# Nanobody substitutions against a Rhizobiaceae multi-ubiquitin domain-containing protein

The target is a multi-ubiquitin domain-containing protein from Rhizobiaceae.

Target sequence, possibly a single domain: MLTFADEGNGSGMLEINGHSRPVSYELVVAREEDDTKQVRIRLKAPRDWLLEQGFNGEAILVRDNGARIPVRREGGLSVEDNVAVTLEGYDETEAGVAATEEYPELKN

Starting nanobody, numbered sequentially rather than by an antibody scheme: QLQLVESGGGLVQAGGSMRLSCAASGTNVDYYMGWHRQAPGKQRELVAKIGDGSTYYDDSVKGRFTISRDNTKNTVYLQMNSLKVEDTAVYYCAATFFSSGDYGYWGQGTQVTVSS

Folding the sequences together gives this model.
Amino acid sequence: MLTFADEGNGSGMLEINGHSRPVSYELVVAREEDDTKQVRIRLKAPRDWLLEQGFNGEAILVRDNGARIPVRREGGLSVEDNVAVTLEGYDETEAGVAATEEYPELKN
Amino acid sequence: QLQLVESGGGLVQAGGSMRLSCAASGTNVDYYMGWHRQAPGKQRELVAKIGDGSTYYDDSVKGRFTISRDNTKNTVYLQMNSLKVEDTAVYYCAATFFSSGDYGYWGQGTQVTVSS
Repeated sequence: MLTFADEGNGSGMLEINGHSRPVSYELVVAREEDDTKQVRIRLKAPRDWLLEQGFNGEAILVRDNGARIPVRREGGLSVEDNVAVTLEGYDETEAGVAATEEYPELKN
Repeated sequence: QLQLVESGGGLVQAGGSMRLSCAASGTNVDYYMGWHRQAPGKQRELVAKIGDGSTYYDDSVKGRFTISRDNTKNTVYLQMNSLKVEDTAVYYCAATFFSSGDYGYWGQGTQVTVSS
């Protein structure tokens, strides 16, 4: 059974094809039954901006500390989709390191 | 942290009806929410989910169960009609931020028992 803990949020830049814009994102620590952990991230971005930048299903979240996290949307994106588009990503934390050390956003 | 508390379970005869409630507390209202159930000796299974303006039902409950949401009370309901003995299980309320349906917030569960 998967469990979520240590919710947080942060600010950074969403980058596509050399273009970027400010973005806010939400994150949780997701823990599996075998104690493996991921930080999972969700953000929303304007549909029309994504289309203008040539979004092909993947973009990069650049966190305030410069870390680069791929974020994705399943399926294609078109003018028929919602104007606020959800992108999702994850990062596996190092074994033996508390997620809050790598992601101080979780202390909020 | 998002917290979920189920209520409304109990004993009911086959053909009867029951309504489950799941009260959510927290500051984030943009969650997908749903009901799962686990019968003895079986895997936990998704029964119904609601979020982002849409609903989903497992084929075994379509037409009999209805999920609904009251945002003013931050509560999700599962109306269960035409109950069968096979519906006997512990029912869990669950929530996730993620459209993938990887639920990570869980309630304590409420027992539903359908007698013949």

Every effect reported here is computed from a predicted structure, and nothing is measured.

## Step 1: Y31D

Binder Y31, in CDR1, has no stable contact with the target. The Y31D variant is predicted to bind less strongly than the reference, meaning the best design so far, which remains the starting nanobody.

The variant cannot be placed on the target with confidence. It trades an aromatic ring for a negative charge, but the contacts do not explain the loss.

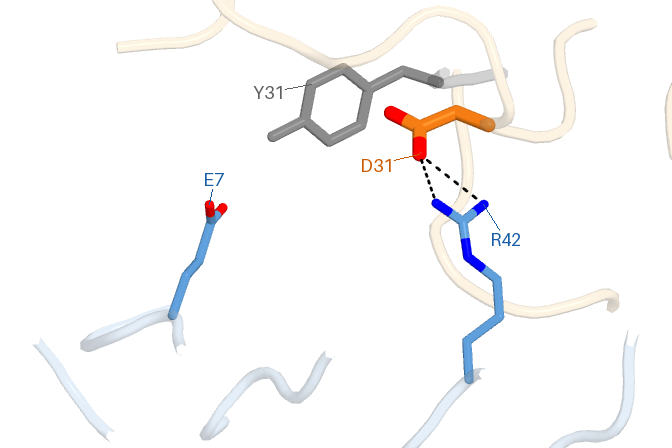
Y31D, with the old side chain in gray, the new one in orange and target E7 and R42 in blue. The close-ups each come from a single predicted structure, whose polar contacts are dashed; the text goes by what most predictions agree on, which may be fewer bonds.

## Step 2: F97E

Binder F97, in CDR3, rests against target V28 and R42 and makes a backbone hydrogen bond to R42. According to the prediction, F97E makes the binder worse at holding the target, and it is dropped.

No reliable binding geometry emerges. Glutamate could in principle pair with arginine, but it probably cannot replace a ring lying against valine and the arginine's hydrocarbon stem.

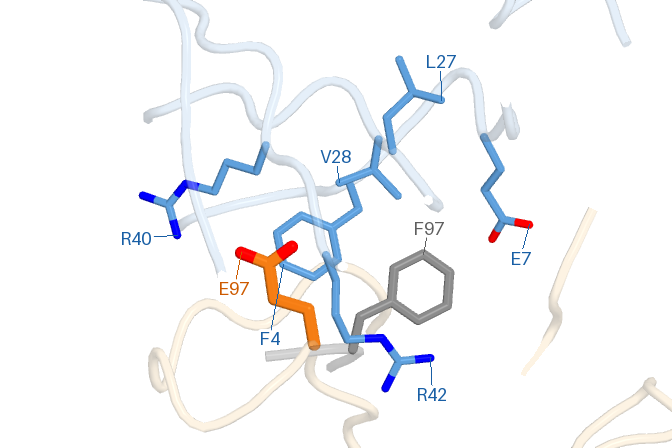
F97E, laid onto the reference pose, with target F4, E7, L27, V28, R40 and R42.

## Step 3: S99R

Binder S99, in CDR3, hydrogen-bonds to target E88 through both its backbone and its hydroxyl. The S99R change seems to hurt predicted binding, so the reference stands.

The arginine's placement is uncertain. Although its charge complements E88, it is likely too long to reproduce serine's close pair of bonds.

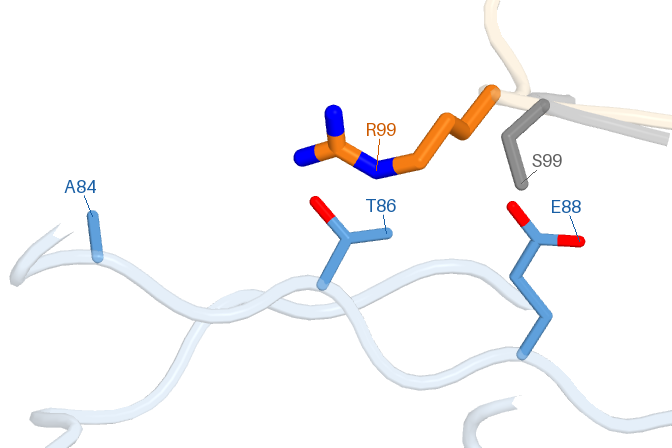
S99R, laid onto the reference pose, with target A84, T86 and E88.

## Step 4: S99T

The same serine, bonded to target E88, becomes threonine. The S99T variant is expected to bind about as strongly as the reference and is not carried forward.

T99 makes both hydrogen bonds to E88. A short side chain with a hydroxyl appears to suffice, and the extra methyl group adds nothing evident.

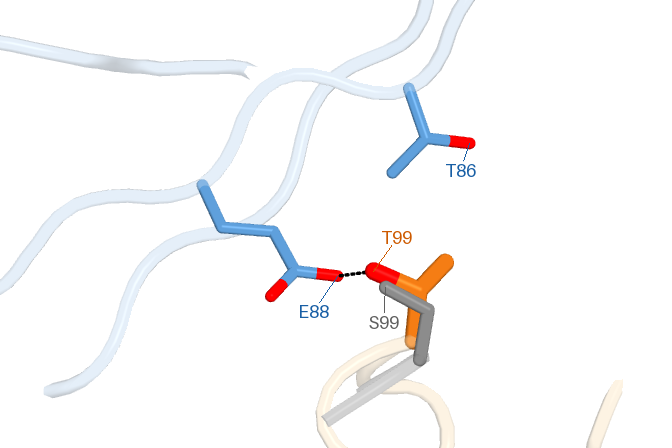
S99T with target T86 and E88.

## Step 5: Y103F

Binder Y103, in CDR3, only grazes target L2 and F4. In the prediction, Y103F makes the binder better at holding the target, and this variant becomes the reference.

F103 brushes the same residues just as lightly, so the contacts do not account for the gain. Removing the hydroxyl may affect how the loop settles.

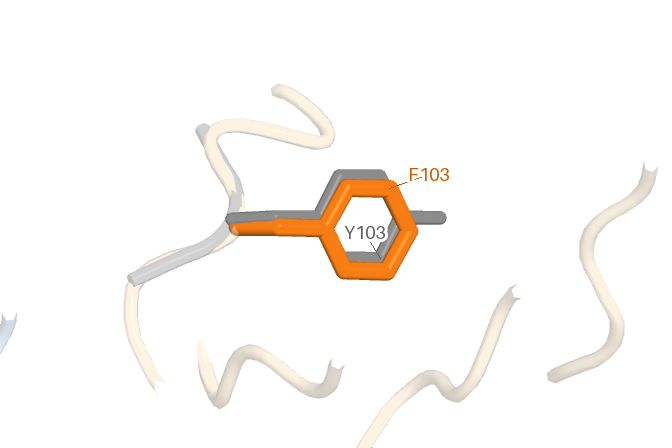
Y103F, with no target residue near enough to be drawn.

## Step 6: D102V

Binder D102, in CDR3, forms a salt bridge with target R40. The D102V change is predicted to hurt and is not kept.

The modelled complex is too uncertain to assign new contacts. Valine has no charge to offer R40, which makes the missing salt bridge the likely cause.

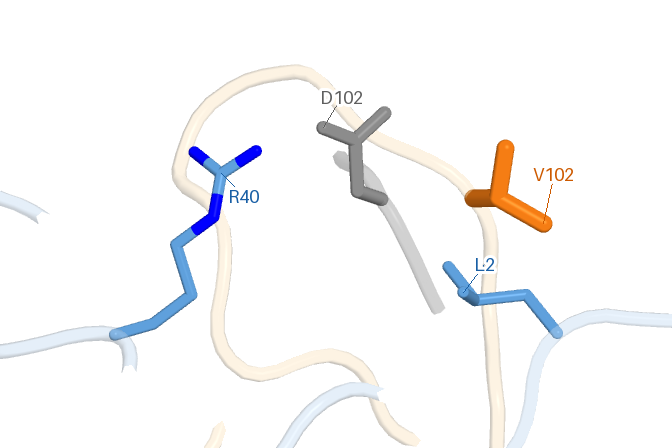
D102V with target L2 and R40.

## Step 7: F97Q

Glutamine replaces binder F97, the ring lying against target V28 and R42. By computation, the F97Q variant binds far less strongly than the reference, and it is discarded.

Its position on the target is unresolved. Since neutral glutamine and charged glutamate both lose ground, the trouble is probably the loss of aromatic surface more than charge.

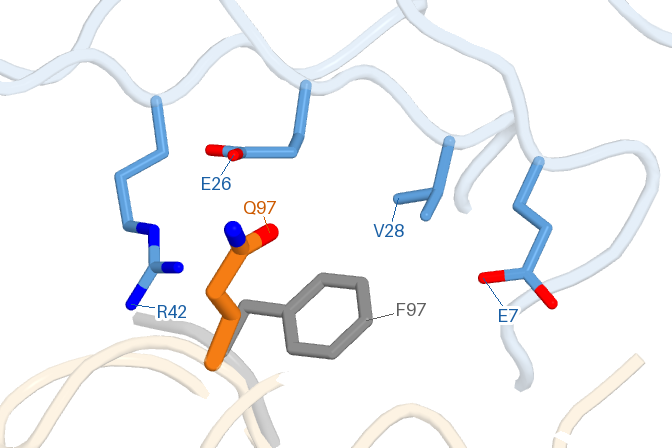
F97Q, laid onto the reference pose, with target E7, E26, V28 and R42.

## Step 8: S100N

Binder S100, in CDR3, has only a glancing contact with target E88. According to the prediction, S100N leaves the binder no better or worse at holding the target, so serine stays.

N100 skims target R40 and E88, and binder D102 gains a contact with target L2. Position 100 seems too peripheral for this polar exchange to matter.

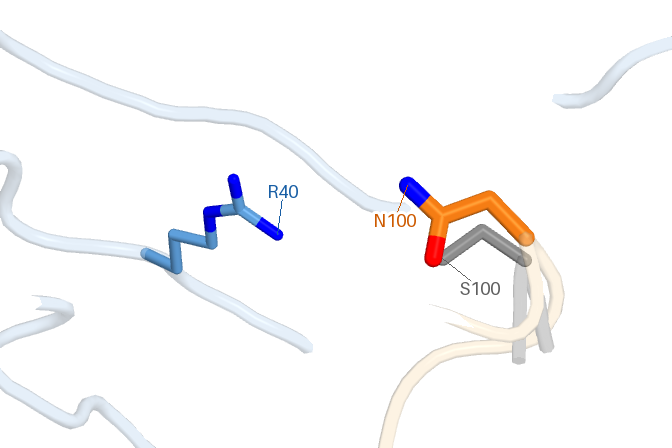
S100N with target R40.

## Step 9: G104D

Binder G104, in CDR3, shares a backbone-to-backbone hydrogen bond with F4, in a target strand. The G104D change seems to hurt modelled binding badly, and glycine is retained.

The variant has no dependable pose. Where two backbones approach this closely, there is probably little room for a side chain, or for the water that a charge needs.

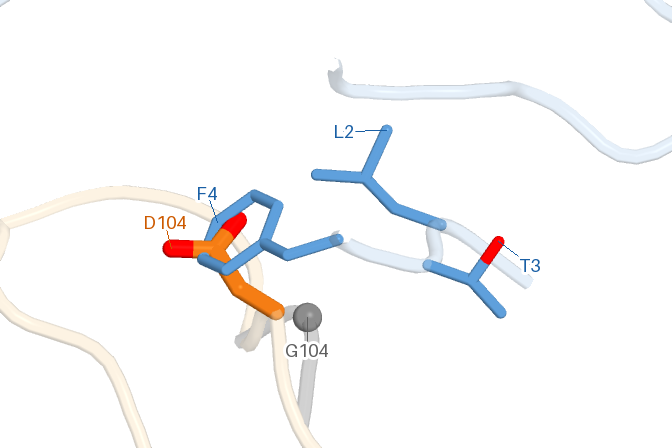
G104D, laid onto the reference pose, with target L2, T3 and F4.

## Step 10: F97W

Tryptophan replaces binder F97 at its contact with target V28 and R42. The F97W variant is predicted to bind more strongly than the reference and takes its place, carrying Y103F along.

W97 keeps those contacts and the backbone bond to R42, and also reaches target E7, E26 and L27. Binder V29 loses its contact with E26. The larger ring system likely more than compensates by covering more of the target's strands.

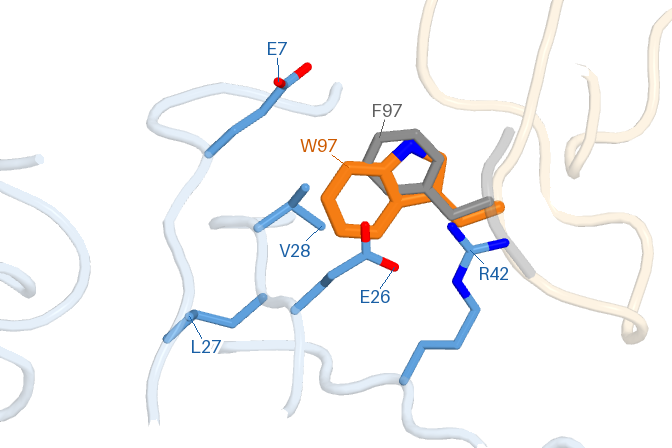
F97W with target E7, E26, L27, V28 and R42.

## Step 11: Y105W

Binder Y105, in CDR3, lies against target F4 and E7 and hydrogen-bonds to E7. As modelled, Y105W makes the binder better at holding the target, and it joins Y103F and F97W in the reference.

W105 preserves these interactions and adds target V28, while binder W97 gives up its contact with E7. Tryptophan probably suits the site because it extends the nonpolar surface and can still donate a hydrogen bond.

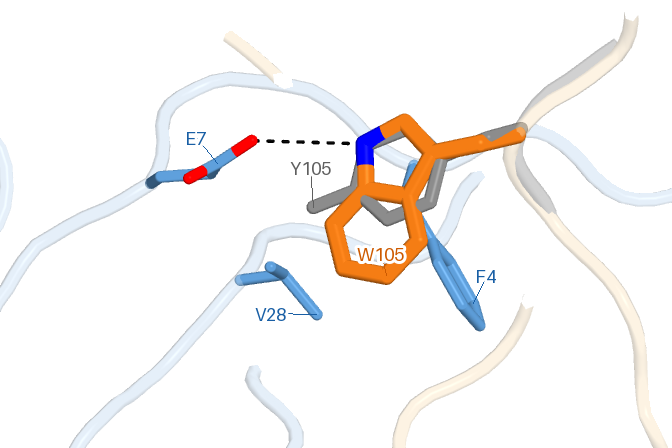
Y105W with target F4, E7 and V28.

## Step 12: W97F

Binder W97, now covering target E26, L27, V28 and R42, returns to phenylalanine. The W97F change is computed to hurt greatly, so tryptophan stays.

F97 touches E26, V28 and R42 but misses L27. This supports the idea that tryptophan's reach matters, even with W105 present.

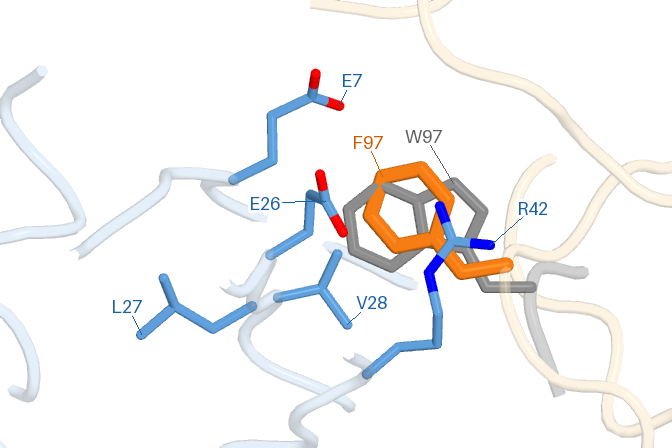
W97F with target E7, E26, L27, V28 and R42.

## Step 13: F103Y

Binder F103, in faint contact with target L2 and F4, regains its hydroxyl. The F103Y variant is expected to bind less strongly than the reference and is set aside.

Y103 makes the same marginal contacts. The preference for phenylalanine thus holds in two backgrounds, though the interface offers no clear reason.

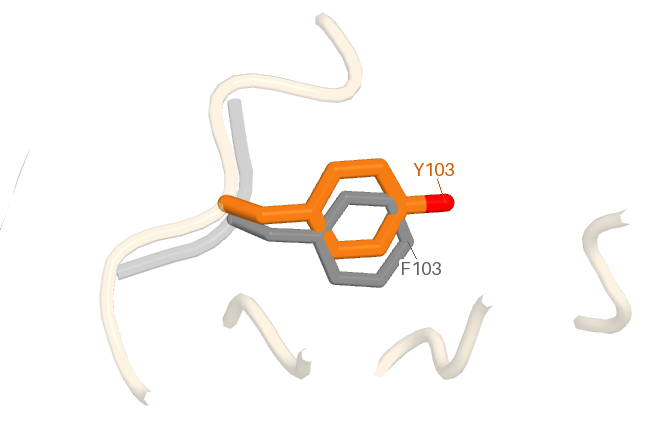
F103Y, with no target residue close enough to show.

## Step 14: T96R

Binder T96, in CDR3, only just reaches target F4 in the reference. The prediction is that T96R makes the binder much worse at holding the target, and it is rejected.

No trustworthy arrangement of the complex results. A long, charged side chain may crowd the nonpolar packing around F4 or distort the base of CDR3.

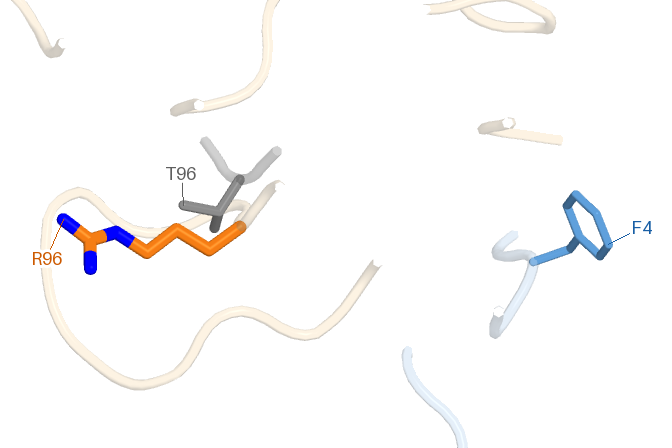
T96R with target F4.

## Step 15: G104Y

Tyrosine replaces binder G104, whose backbone pairs with that of target F4. The G104Y change seems to do severe harm to predicted binding, and the reference is unchanged.

Y104 contacts target A5, V28, A30 and R40, but the backbone bond to F4 disappears. The binder also loses its L2 backbone bond to target E7, its F98 contact with target F4 and its D102 salt bridge with target R40. In exchange, binder F98 meets target R42, and the backbone of binder S100 bonds to R40. Making room for the ring apparently shifts the interface, at a cost that the new contacts do not repay.

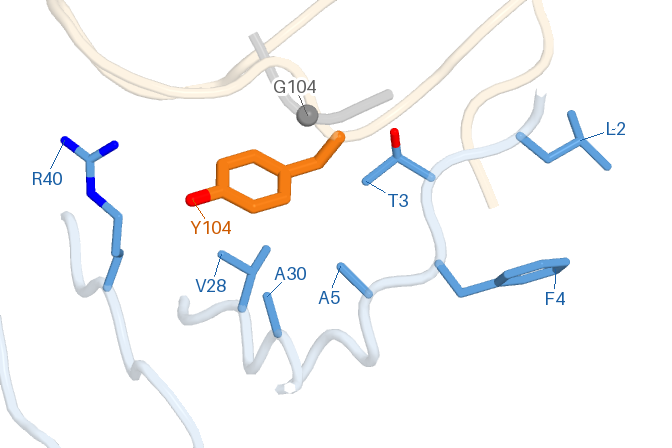
G104Y with target L2, T3, F4, A5, V28, A30 and R40.

## Step 16: W97Y

Tyrosine replaces binder W97 over target E26, L27, V28 and R42. In the computed comparison, the W97Y variant binds less strongly than the reference, which keeps tryptophan.

Y97 rests on E26, V28 and R42, hydrogen-bonds to target E7 and makes a backbone bond to R42, but does not reach L27. Elsewhere, binder D52 bonds to target N82 and binder F98 touches R42, while binder L2 loses its backbone bond to E7. The added polar contacts seem to be worth less than tryptophan's broad coverage.

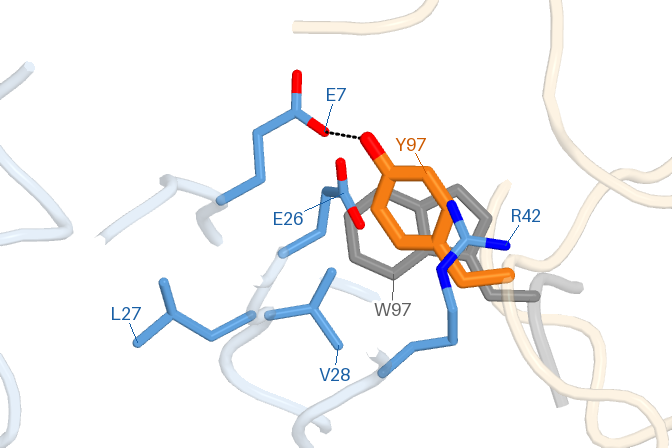
W97Y with target E7, E26, L27, V28 and R42.

## Step 17: S99R

Binder S99, still bonded to target E88 through backbone and hydroxyl, again becomes arginine, now alongside F97W, Y103F and Y105W. The S99R change is predicted to hurt sharply and is not adopted.

As in step 3, the variant cannot be positioned reliably. Better packing elsewhere apparently does not make up for disturbing the close fit to E88.

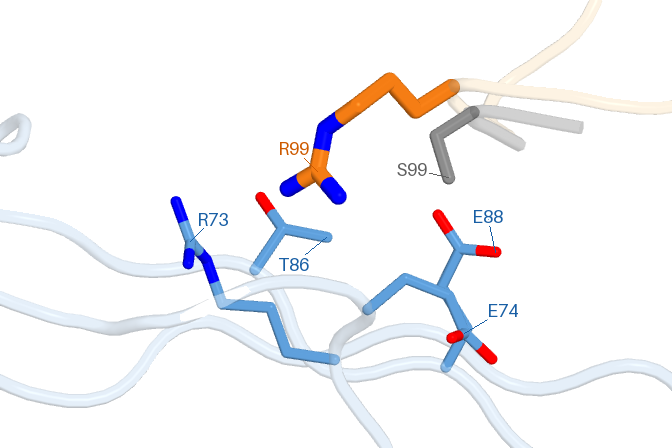
S99R, laid onto the reference pose, with target R73, E74, T86 and E88.

## The final design and what the target favors

The best design in the series carries F97W, Y103F and Y105W. It ranks far above the start in predicted binding, and its interface is modelled with confidence.

Final sequence: QLQLVESGGGLVQAGGSMRLSCAASGTNVDYYMGWHRQAPGKQRELVAKIGDGSTYYDDSVKGRFTISRDNTKNTVYLQMNSLKVEDTAVYYCAATWFSSGDFGWWGQGTQVTVSS

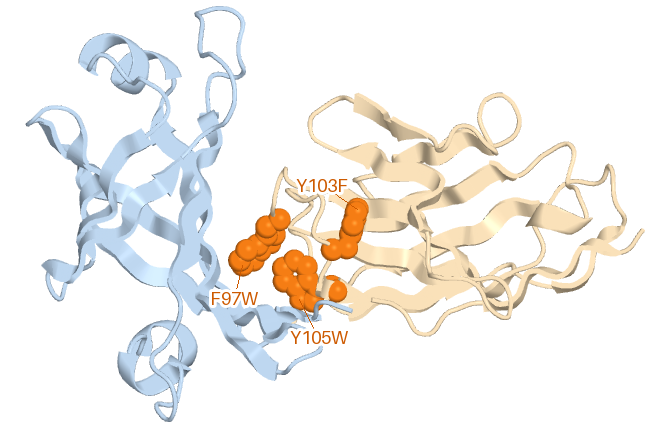
The whole final complex, with the target in pale blue, the binder in pale orange and the side chains changed by F97W, Y103F and Y105W as orange spheres.

The predictions favor a CDR3 that lays broad aromatic side chains across the target's strands. Tryptophan is the best residue tried at binder position 97, where it covers target E26, L27, V28 and R42. It also beats tyrosine at 105, where it spans target F4 and V28 and bonds to E7. Binder F98 sits against target F4, V28, R40, I41 and E88, though no substitution tests it. Phenylalanine is preferred to tyrosine at 103 despite making little contact.

Around these rings, the predictions favor small residues with specific partners: glycine at 104 for backbone pairing with target F4, serine or threonine at 99 for target E88, and aspartate at 102 for target R40. Other modelled contacts go untested: binder D30 forms salt bridges with target R42 and K44, binder Q1 and L2 meet target E7, and binder W106 meets target M1 and L2.

The predictions disfavor smaller rings or nonaromatic polar residues at 97, aspartate or tyrosine at 104, arginine at 96 or 99, valine at 102 and aspartate at 31. On this surface they reward extra aromatic coverage that leaves the backbone pairing with F4 and the polar bonds to E88 and R40 intact.